A histidine on a short beta strand sits in the middle of this site, with hydrophobic side chains close by and helices to either side. The site belongs to the N-terminal RCK domain of Ktr system potassium uptake protein A from Bacillus subtilis, and the binder was an antibody Fv. All structures and outcomes here were predicted by a model, and none came from an experiment.

The target sequence: NKQFAVIGLGRFGGSICKELHRMGHEVLAVDINEEKVNAYASYATHAVIANATEENELLSLGIRNFEYVIVAIGANIQASTLTTLLLKELDIPNIWVKAQNYYHHKVLEKIGADRII

The starting antibody: VH: EVQLVESGGGLVQPGRSLRLSCTASGFKFGWAYIDWVRQAPGKGLEWVAEIRGSWLNYHTEYAESVKGRFTISRDDSKSIVYLQMNSLRTEDTALYYCTRADRMGGLFVVFPDGPVWGKGTTVTVSS VL: DIQMTQSPSSVSASVGDRVTITCRASQSISNNLNWYQQKPGKAPKLLIYKASSLQSGVPSRFSGSGSGTDFTLTISSLQPEDFASYFCQQVYSDPLTFGGGTKVEME

Modelled complex:
Amino acid sequence: NKQFAVIGLGRFGGSICKELHRMGHEVLAVDINEEKVNAYASYATHAVIANATEENELLSLGIRNFEYVIVAIGANIQASTLTTLLLKELDIPNIWVKAQNYYHHKVLEKIGADRII
Amino acid sequence: EVQLVESGGGLVQPGRSLRLSCTASGFKFGWAYIDWVRQAPGKGLEWVAEIRGSWLNYHTEYAESVKGRFTISRDDSKSIVYLQMNSLRTEDTALYYCTRADRMGGLFVVFPDGPVWGKGTTVTVSS
Amino acid sequence: DIQMTQSPSSVSASVGDRVTITCRASQSISNNLNWYQQKPGKAPKLLIYKASSLQSGVPSRFSGSGSGTDFTLTISSLQPEDFASYFCQQVYSDPLTFGGGTKVEME
Repeated sequence: NKQFAVIGLGRFGGSICKELHRMGHEVLAVDINEEKVNAYASYATHAVIANATEENELLSLGIRNFEYVIVAIGANIQASTLTTLLLKELDIPNIWVKAQNYYHHKVLEKIGADRII
Repeated sequence: EVQLVESGGGLVQPGRSLRLSCTASGFKFGWAYIDWVRQAPGKGLEWVAEIRGSWLNYHTEYAESVKGRFTISRDDSKSIVYLQMNSLRTEDTALYYCTRADRMGGLFVVFPDGPVWGKGTTVTVSS
Repeated sequence: DIQMTQSPSSVSASVGDRVTITCRASQSISNNLNWYQQKPGKAPKLLIYKASSLQSGVPSRFSGSGSGTDFTLTISSLQPEDFASYFCQQVYSDPLTFGGGTKVEME
């Protein structure tokens, strides 16, 4: 029973949210899009509308108290990369990121993502 | 079923103390922000205090009108929030509600059942 | 503290009327505003969050608009069950202040 944050509730992030919920884990589900947050609210401990590329919003989420943060932002590579950088600067112990392509993967490695999918 | 139930209200004299309890069920209590909101007879709503969840170190905030006299606290093992009200004044007379806030810091939390309010407990402060 | 000025304090209206209630914040709160309905003897019920988002289960005749300092709750066609008091609340910063309320009464 662990506490996870899932940022980005598209196909991949939403599936992870559902799986973690089914396993009995506590999940903070985050997306900037209200409709996506509403869609996954029942599979999360808290489902929150937030822009993860804004440091003040990450801090408002209490993100530093999460052992695992999964960045599953889909097509917006810039948002994914910036969010990962911010999480690294906030000393998150386990940052797992969905890579969109080879160059995105390389950038995420340089930033210091702990697991790249 | 998501519920909040307030208790502990009553008639007290000015200058005395009273402790209200808010018992929660049906949701993950430790993550939730819990607020106390009061409503004087025939008047509007007044936010009183908030206690945040465990991952924000149970941070508390108070309305200026009660700061220094009221203390909000929680016991996550019992799913209870308390409001200790000291040095009560006649203007503290109100129906006191507890509610699960739809916020996390300055962000909106979406709950499928919406925010949850109790039915309230009445505090009457008079000589 | 952020002051919330709500007007009017009361409205006399008939079933079918369009009712508009306004709130003004003493400083910008972006869209951090909730609207509540309260009937006598009952706890407040959330209608609108984030200034314009309709809470699940709330009829579509309720709508909210505005950003910054000026906000509006509109009931497009008043129904018998809508006679109640309405409150705005800013949720931008502590203390999370409420407007003074608007009582919607049968004419």

Numbering runs sequentially along each chain, with no antibody scheme. Antibody residues are marked heavy or light, and all others belong to the target.

At the start, CDR-H3 lay along the strand carrying target H46, with heavy F108 and heavy V110 making backbone hydrogen bonds to I49 and A47. Heavy W31 rested against Q3, E26, V27, L28, T45, H46 and F66, while heavy L107 sat among V48, A50, E57, S60 and L61. Each step mutated the parent sequence, meaning the best design so far, and was compared with it.

Step 1, heavy W55->L in CDR-H2, gave a large predicted loss. The tryptophan had hydrogen bonded to the backbone of target L61 and leaned on G62 and N65. A leucine side chain cannot donate that bond, but the variant could not be placed reliably on the target, so the cause remained uncertain.

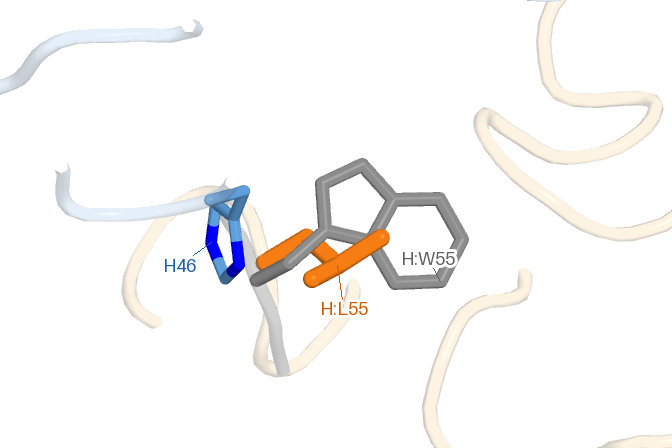
Heavy W55->L near target H46, with the old binder overlaid on the new pose, the old side chain gray, the new one orange and the target blue. Here and below, any dashes link polar atoms that lie close in one sampled model; some don't hold up in repeat predictions, and the text doesn't count them.

In step 2, heavy W31->K/M104->L scored below the parent sequence. The lysine formed a salt bridge with target E26 and still touched T45, but gave up the rest of the tryptophan's broad footprint. In CDR-H3, the leucine kept V48 while losing L28, H46 and L61. The new charge pair apparently could not make up for so much lost packing.

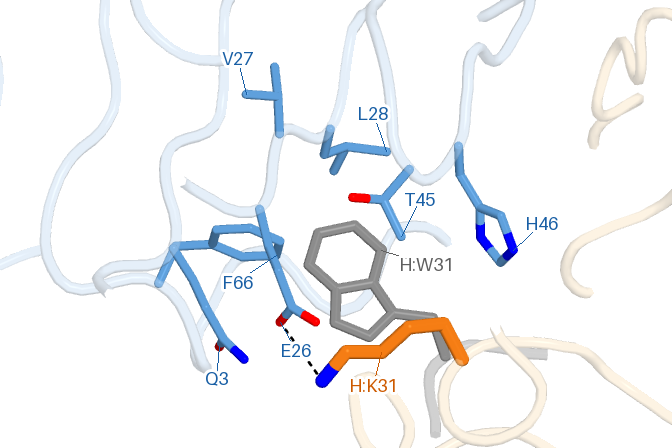
Heavy W31->K beside target E26, T45 and H46.

Step 3 combined heavy W31->L/L56->H, and predicted affinity decreased sharply. Heavy L31 reached only T45, although heavy H56 gained hydrogen bonds to the backbone of S60 and G62. Hydrophobicity alone seemed a poor substitute for a wide, flat ring, but the two mutations were not separated.

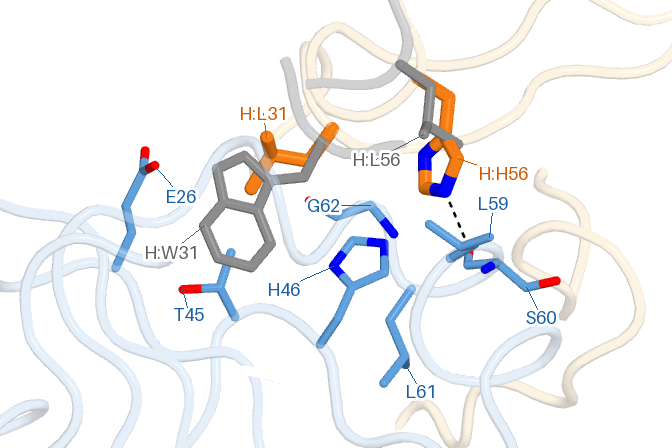
Heavy W31->L/L56->H with target T45, H46, S60 and G62.

Heavy G106->P/F108->Y/F111->Y, in step 4, scored far below the parent sequence. Within CDR-H3, the proline made no lasting contact, heavy Y108 kept the backbone bond to I49, and heavy Y111 added a hydrogen bond to H46. Meanwhile, heavy M104 came away from H46 and L61. The loop may have shifted, but these contacts did not clearly explain so large a loss.

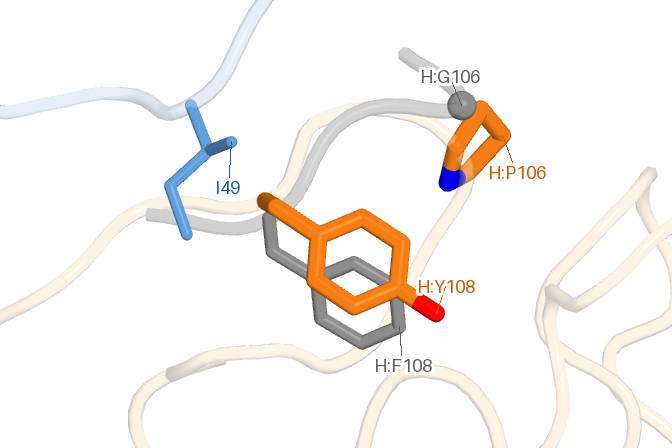
Heavy G106->P/F108->Y alongside target I49.

Step 5 joined heavy K28->N/W31->S with light S53->I, for a slight predicted loss. Heavy S31 traded the ring's packing for a backbone hydrogen bond to H46, and light I53 touched E34 without the serine's hydrogen bond. Heavy N28 gained a bond to E26, and heavy W55 reached Q3, L28 and T45. That may have cushioned the loss, though heavy W55 had made the same move in step 2.

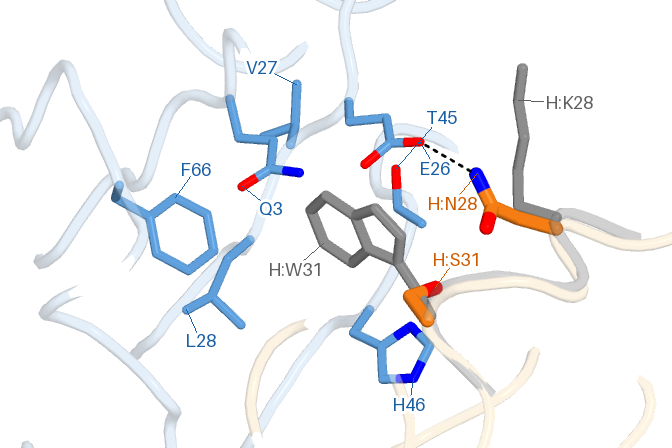
Heavy K28->N/W31->S near target E26, T45 and H46.

With heavy W55->L/F111->Y in step 6, predicted affinity increased, and both mutations entered the parent sequence. The leucine kept the backbone hydrogen bond to N65 and settled against F66, a natural hydrophobic partner. The tyrosine preserved the ring contact with H46 and added a hydrogen bond to it.

Since the leucine alone had lost heavily in step 1, the tyrosine made the difference between those variants. Yet it had also been part of the loss in step 4, so its benefit seemed to depend on the surrounding sequence.

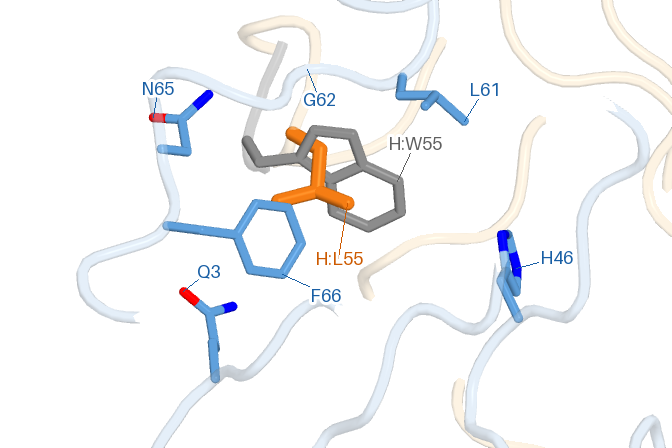
Heavy W55->L among target L61, G62, N65 and F66.

Step 7, heavy W31->Q/M104->L/V109->L, brought a large predicted loss. The tryptophan's patch, the methionine's contacts with L28 and L61, and the valine's contact with H46 were all altered at once. No trustworthy pose emerged, so the damage could not be traced to any one of them.

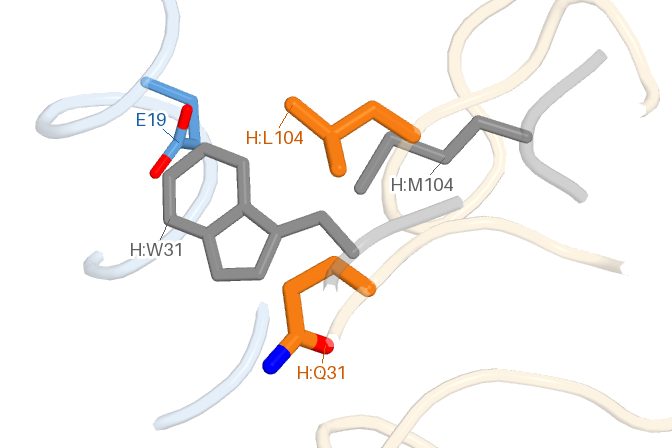
Heavy W31->Q/M104->L with target E19, the old binder overlaid on the new pose.

In step 8, heavy D102->N produced a predicted gain and was carried forward. Neither side chain at this CDR-H3 position held a stable contact with the target, so the interface offered no explanation. Removing a negative charge might have helped the loop's conformation or its electrostatics.

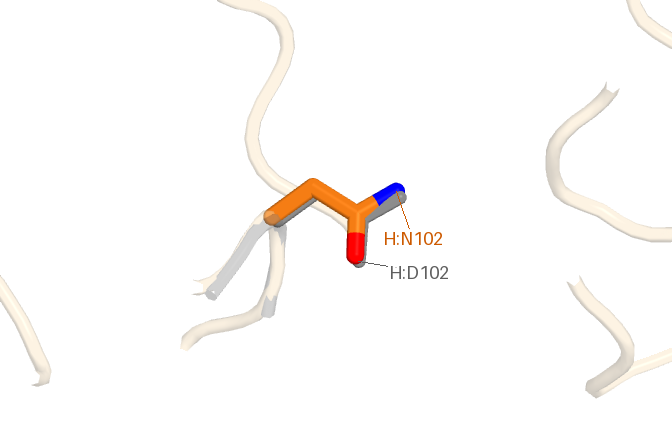
Heavy D102->N, with no target residue close enough to draw.

Heavy L55->R/M104->I/V110->I left predicted affinity about level in step 9, and the parent sequence stayed. The arginine added hydrogen bonds to Q3 and the backbone of N65, heavy I104 touched V48 in place of L28, and heavy I110 extended to A41 while keeping its backbone bond to A47. Extra contacts did not add up to a better design.

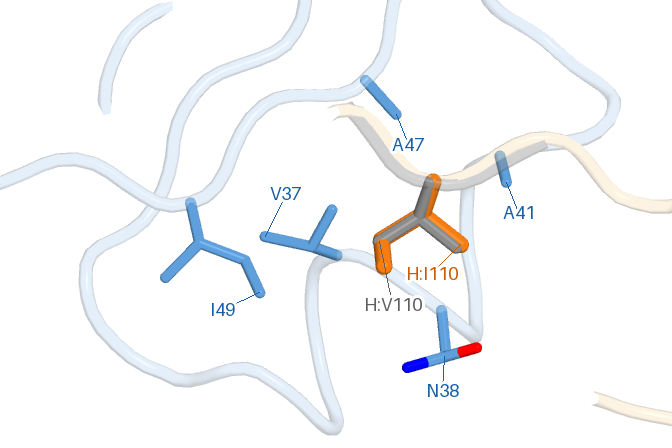
Heavy V110->I against target V37, N38, A41, A47 and I49.

Step 10, heavy G106->P/F108->Y, scored about the same as the parent sequence and was not kept. Like the glycine, the proline only grazed S60. The tyrosine added packing against I49 to its backbone bond, while heavy M104 lost L28. Both mutations had been in step 4, but this background tolerated them.

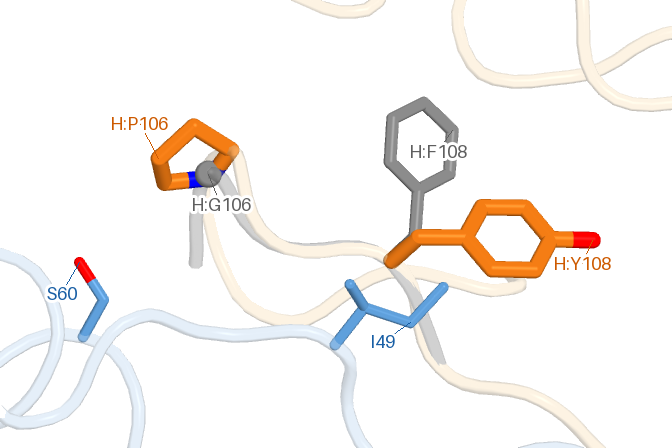
Heavy G106->P/F108->Y near target I49 and S60.

Step 11 made heavy W31->I alone, and predicted affinity decreased. The isoleucine held T45 and H46, with a backbone bond to the latter, but lost Q3, V27, L28 and F66. It also lost E26, to which the tryptophan hydrogen bonded in this parent sequence. This cleanest test of the position suggested that a compact, branched side chain could not span the surface an indole ring covered.

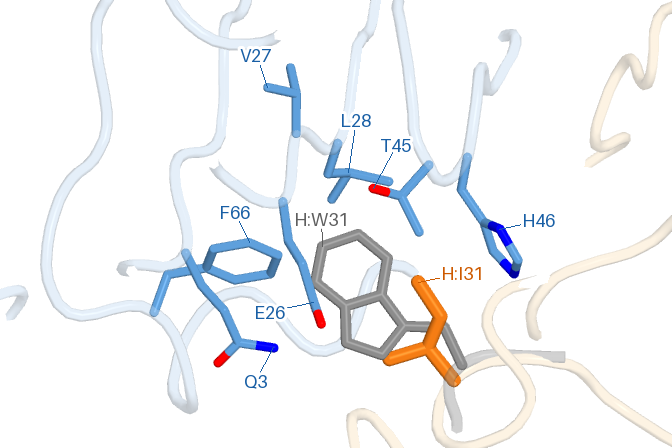
Heavy W31->I with target Q3, E26, L28, T45, H46 and F66.

Heavy P112->Y, step 12, was a predicted loss. Both residues lay against A41 and S42, so the contacts did not account for it. Proline restricts the backbone, and it may have helped hold this end of CDR-H3 in shape.

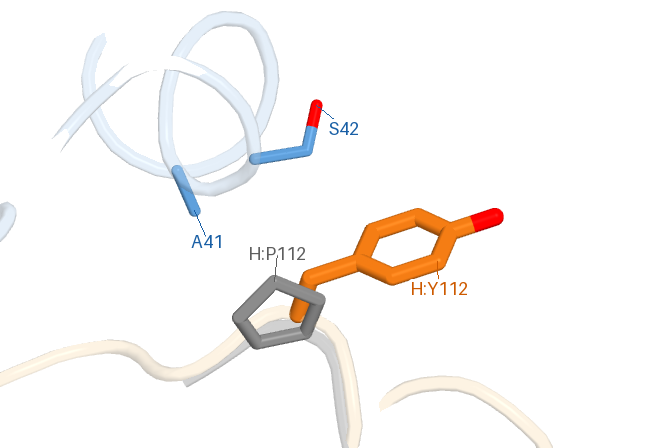
Heavy P112->Y beside target A41 and S42.

In step 13, heavy W31->M/G105->Q/L107->N scored far below the parent sequence. The methionine retained only Q3, H46 and F66, and the glutamine picked up S60. The asparagine hydrogen bonded to E57 and the backbone of I49, but of the leucine's packing it kept just V48. The new polar bonds probably fell short of replacing the surface that had been buried.

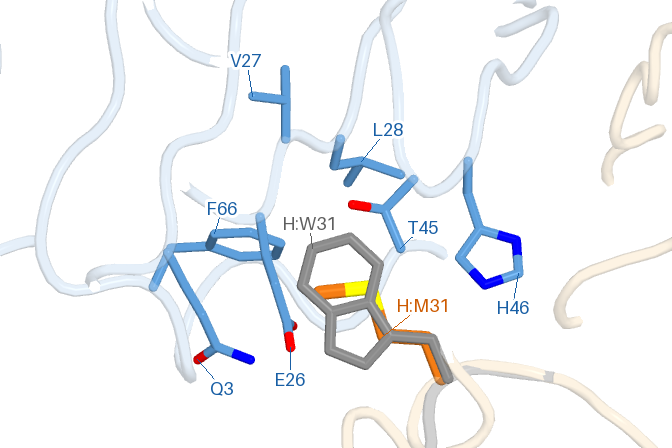
Heavy W31->M facing target Q3, L28, H46 and F66.

Step 14, heavy L56->N/G106->P/F108->Y, made no appreciable difference to predicted affinity and was set aside. The asparagine replaced the leucine's packing on S60 with a hydrogen bond to its backbone. The proline and tyrosine behaved as in step 10, and light K50 lost its contact with I49.

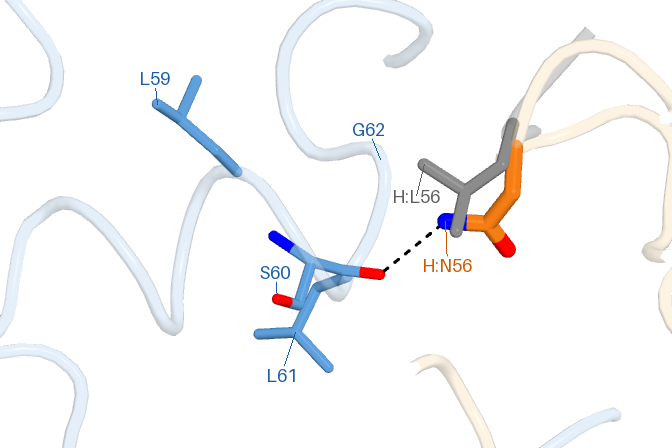
Heavy L56->N next to target L59, S60, L61 and G62.

Step 15 paired heavy L56->N/G106->P with light N31->S for a slight predicted gain, and all three joined the parent sequence. The asparagine again bonded to the backbone of S60, a reasonable partner for an amide near the end of a helix. The proline merely brushed S60, and light position 31 had no consistent contact before or after. Compared with step 14, this variant both kept heavy F108 and changed the light chain, so no single mutation could take the credit.

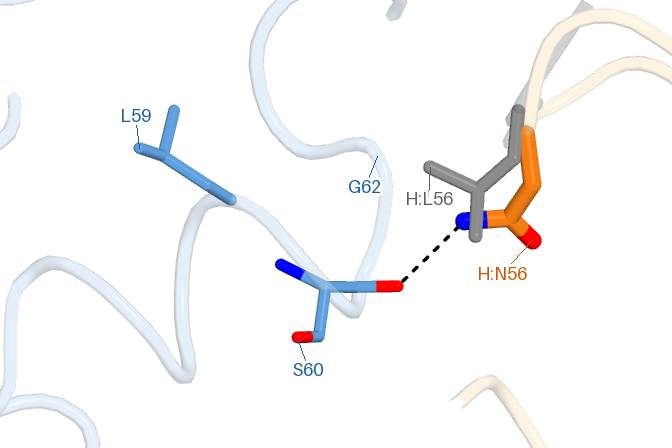
Heavy L56->N with target L59, S60 and G62.

Light K50->W in step 16 scored level with the parent sequence, which was retained. The CDR-L2 tryptophan kept the lysine's contact with I49 and also reached E34. A larger ring seemed to offer little at this part of the site.

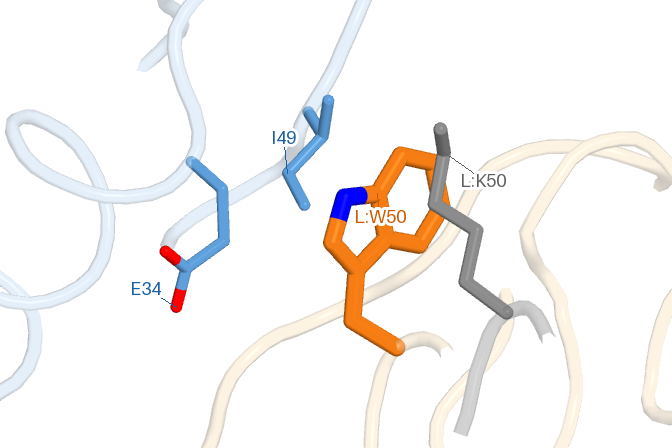
Light K50->W beside target E34 and I49.

After heavy L107->T in step 17, predicted affinity was essentially unchanged, and the leucine stayed. The threonine touched A50 and E57 but no longer V48, S60 or L61. The leucine's broad packing therefore looked dispensable, which argued against blaming its loss for step 13.

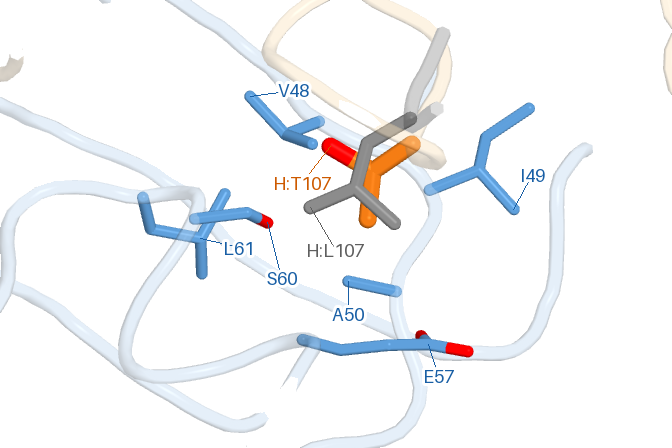
Heavy L107->T among target V48, A50, E57, S60 and L61.

Step 18, light P95->I, was neutral in the prediction and was not adopted. This CDR-L3 position stayed clear of the target with either residue, which fitted the flat result.

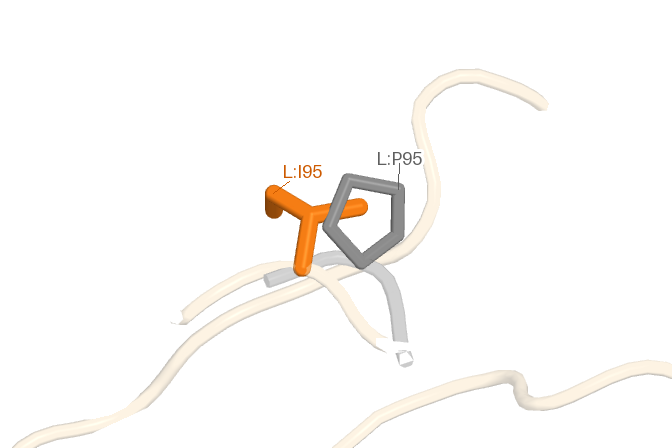
Light P95->I, with no target residue within drawing range.

In step 19, heavy L107->E/Y111->Q scored below the parent sequence. The glutamate still touched E57 and L61, but placed its negative charge close to that of E57. The glutamine lost both the ring contact and the hydrogen bond with H46. Repulsion, the lost hold on the histidine, or both could have been responsible.

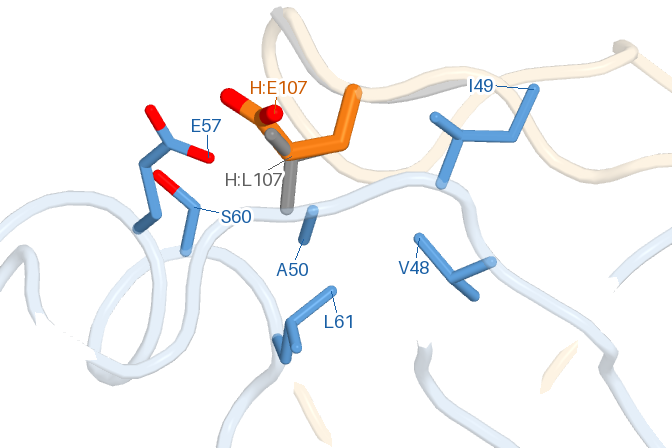
Heavy L107->E near target V48, E57 and L61.

The best design overall was the one from step 15, which scored far above the start and had a confidently predicted interface. It carried heavy W55->L/L56->N/D102->N/G106->P/F111->Y and light N31->S.

Its sequence: VH: EVQLVESGGGLVQPGRSLRLSCTASGFKFGWAYIDWVRQAPGKGLEWVAEIRGSLNNYHTEYAESVKGRFTISRDDSKSIVYLQMNSLRTEDTALYYCTRANRMGPLFVVYPDGPVWGKGTTVTVSS VL: DIQMTQSPSSVSASVGDRVTITCRASQSISSNLNWYQQKPGKAPKLLIYKASSLQSGVPSRFSGSGSGTDFTLTISSLQPEDFASYFCQQVYSDPLTFGGGTKVEME

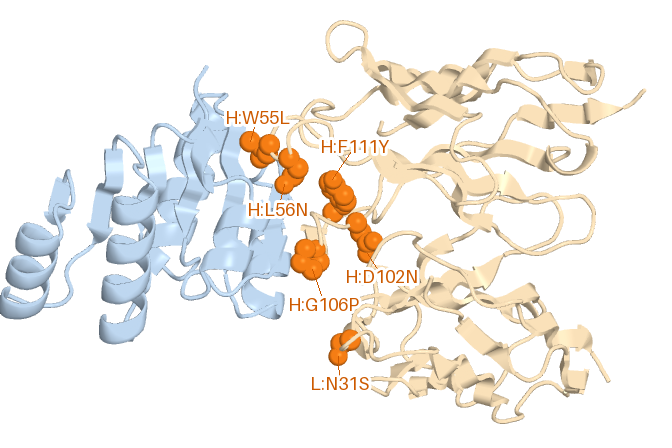
The final complex, with the target pale blue, the antibody pale orange and side chains that differ from the start as orange spheres.

Against this target, the predictions favored aromatic rings around H46. The clearest preference was tryptophan at heavy 31, spanning the patch that included E26, L28, H46 and F66. Every variant that replaced it scored lower, whether the substitute was charged, polar or aliphatic. Tyrosine at heavy 111 both touched and hydrogen bonded to H46, and it was favored together with leucine at heavy 55, against F66. Proline at heavy 112 was preferred to tyrosine, and neutral asparagine at heavy 102 to aspartate, for reasons the contacts did not reveal.

The best design also kept the backbone pairing of heavy 108 and 110 with target I49 and A47, where conservative side-chain swaps were tolerated in some combinations. Heavy 107 accepted leucine or threonine, and light 50 and 95 had room for change. The predictions argued against shrinking heavy 31, introducing heavy L55 without heavy Y111, and combining an acid beside target E57 with the loss of the ring at heavy 111.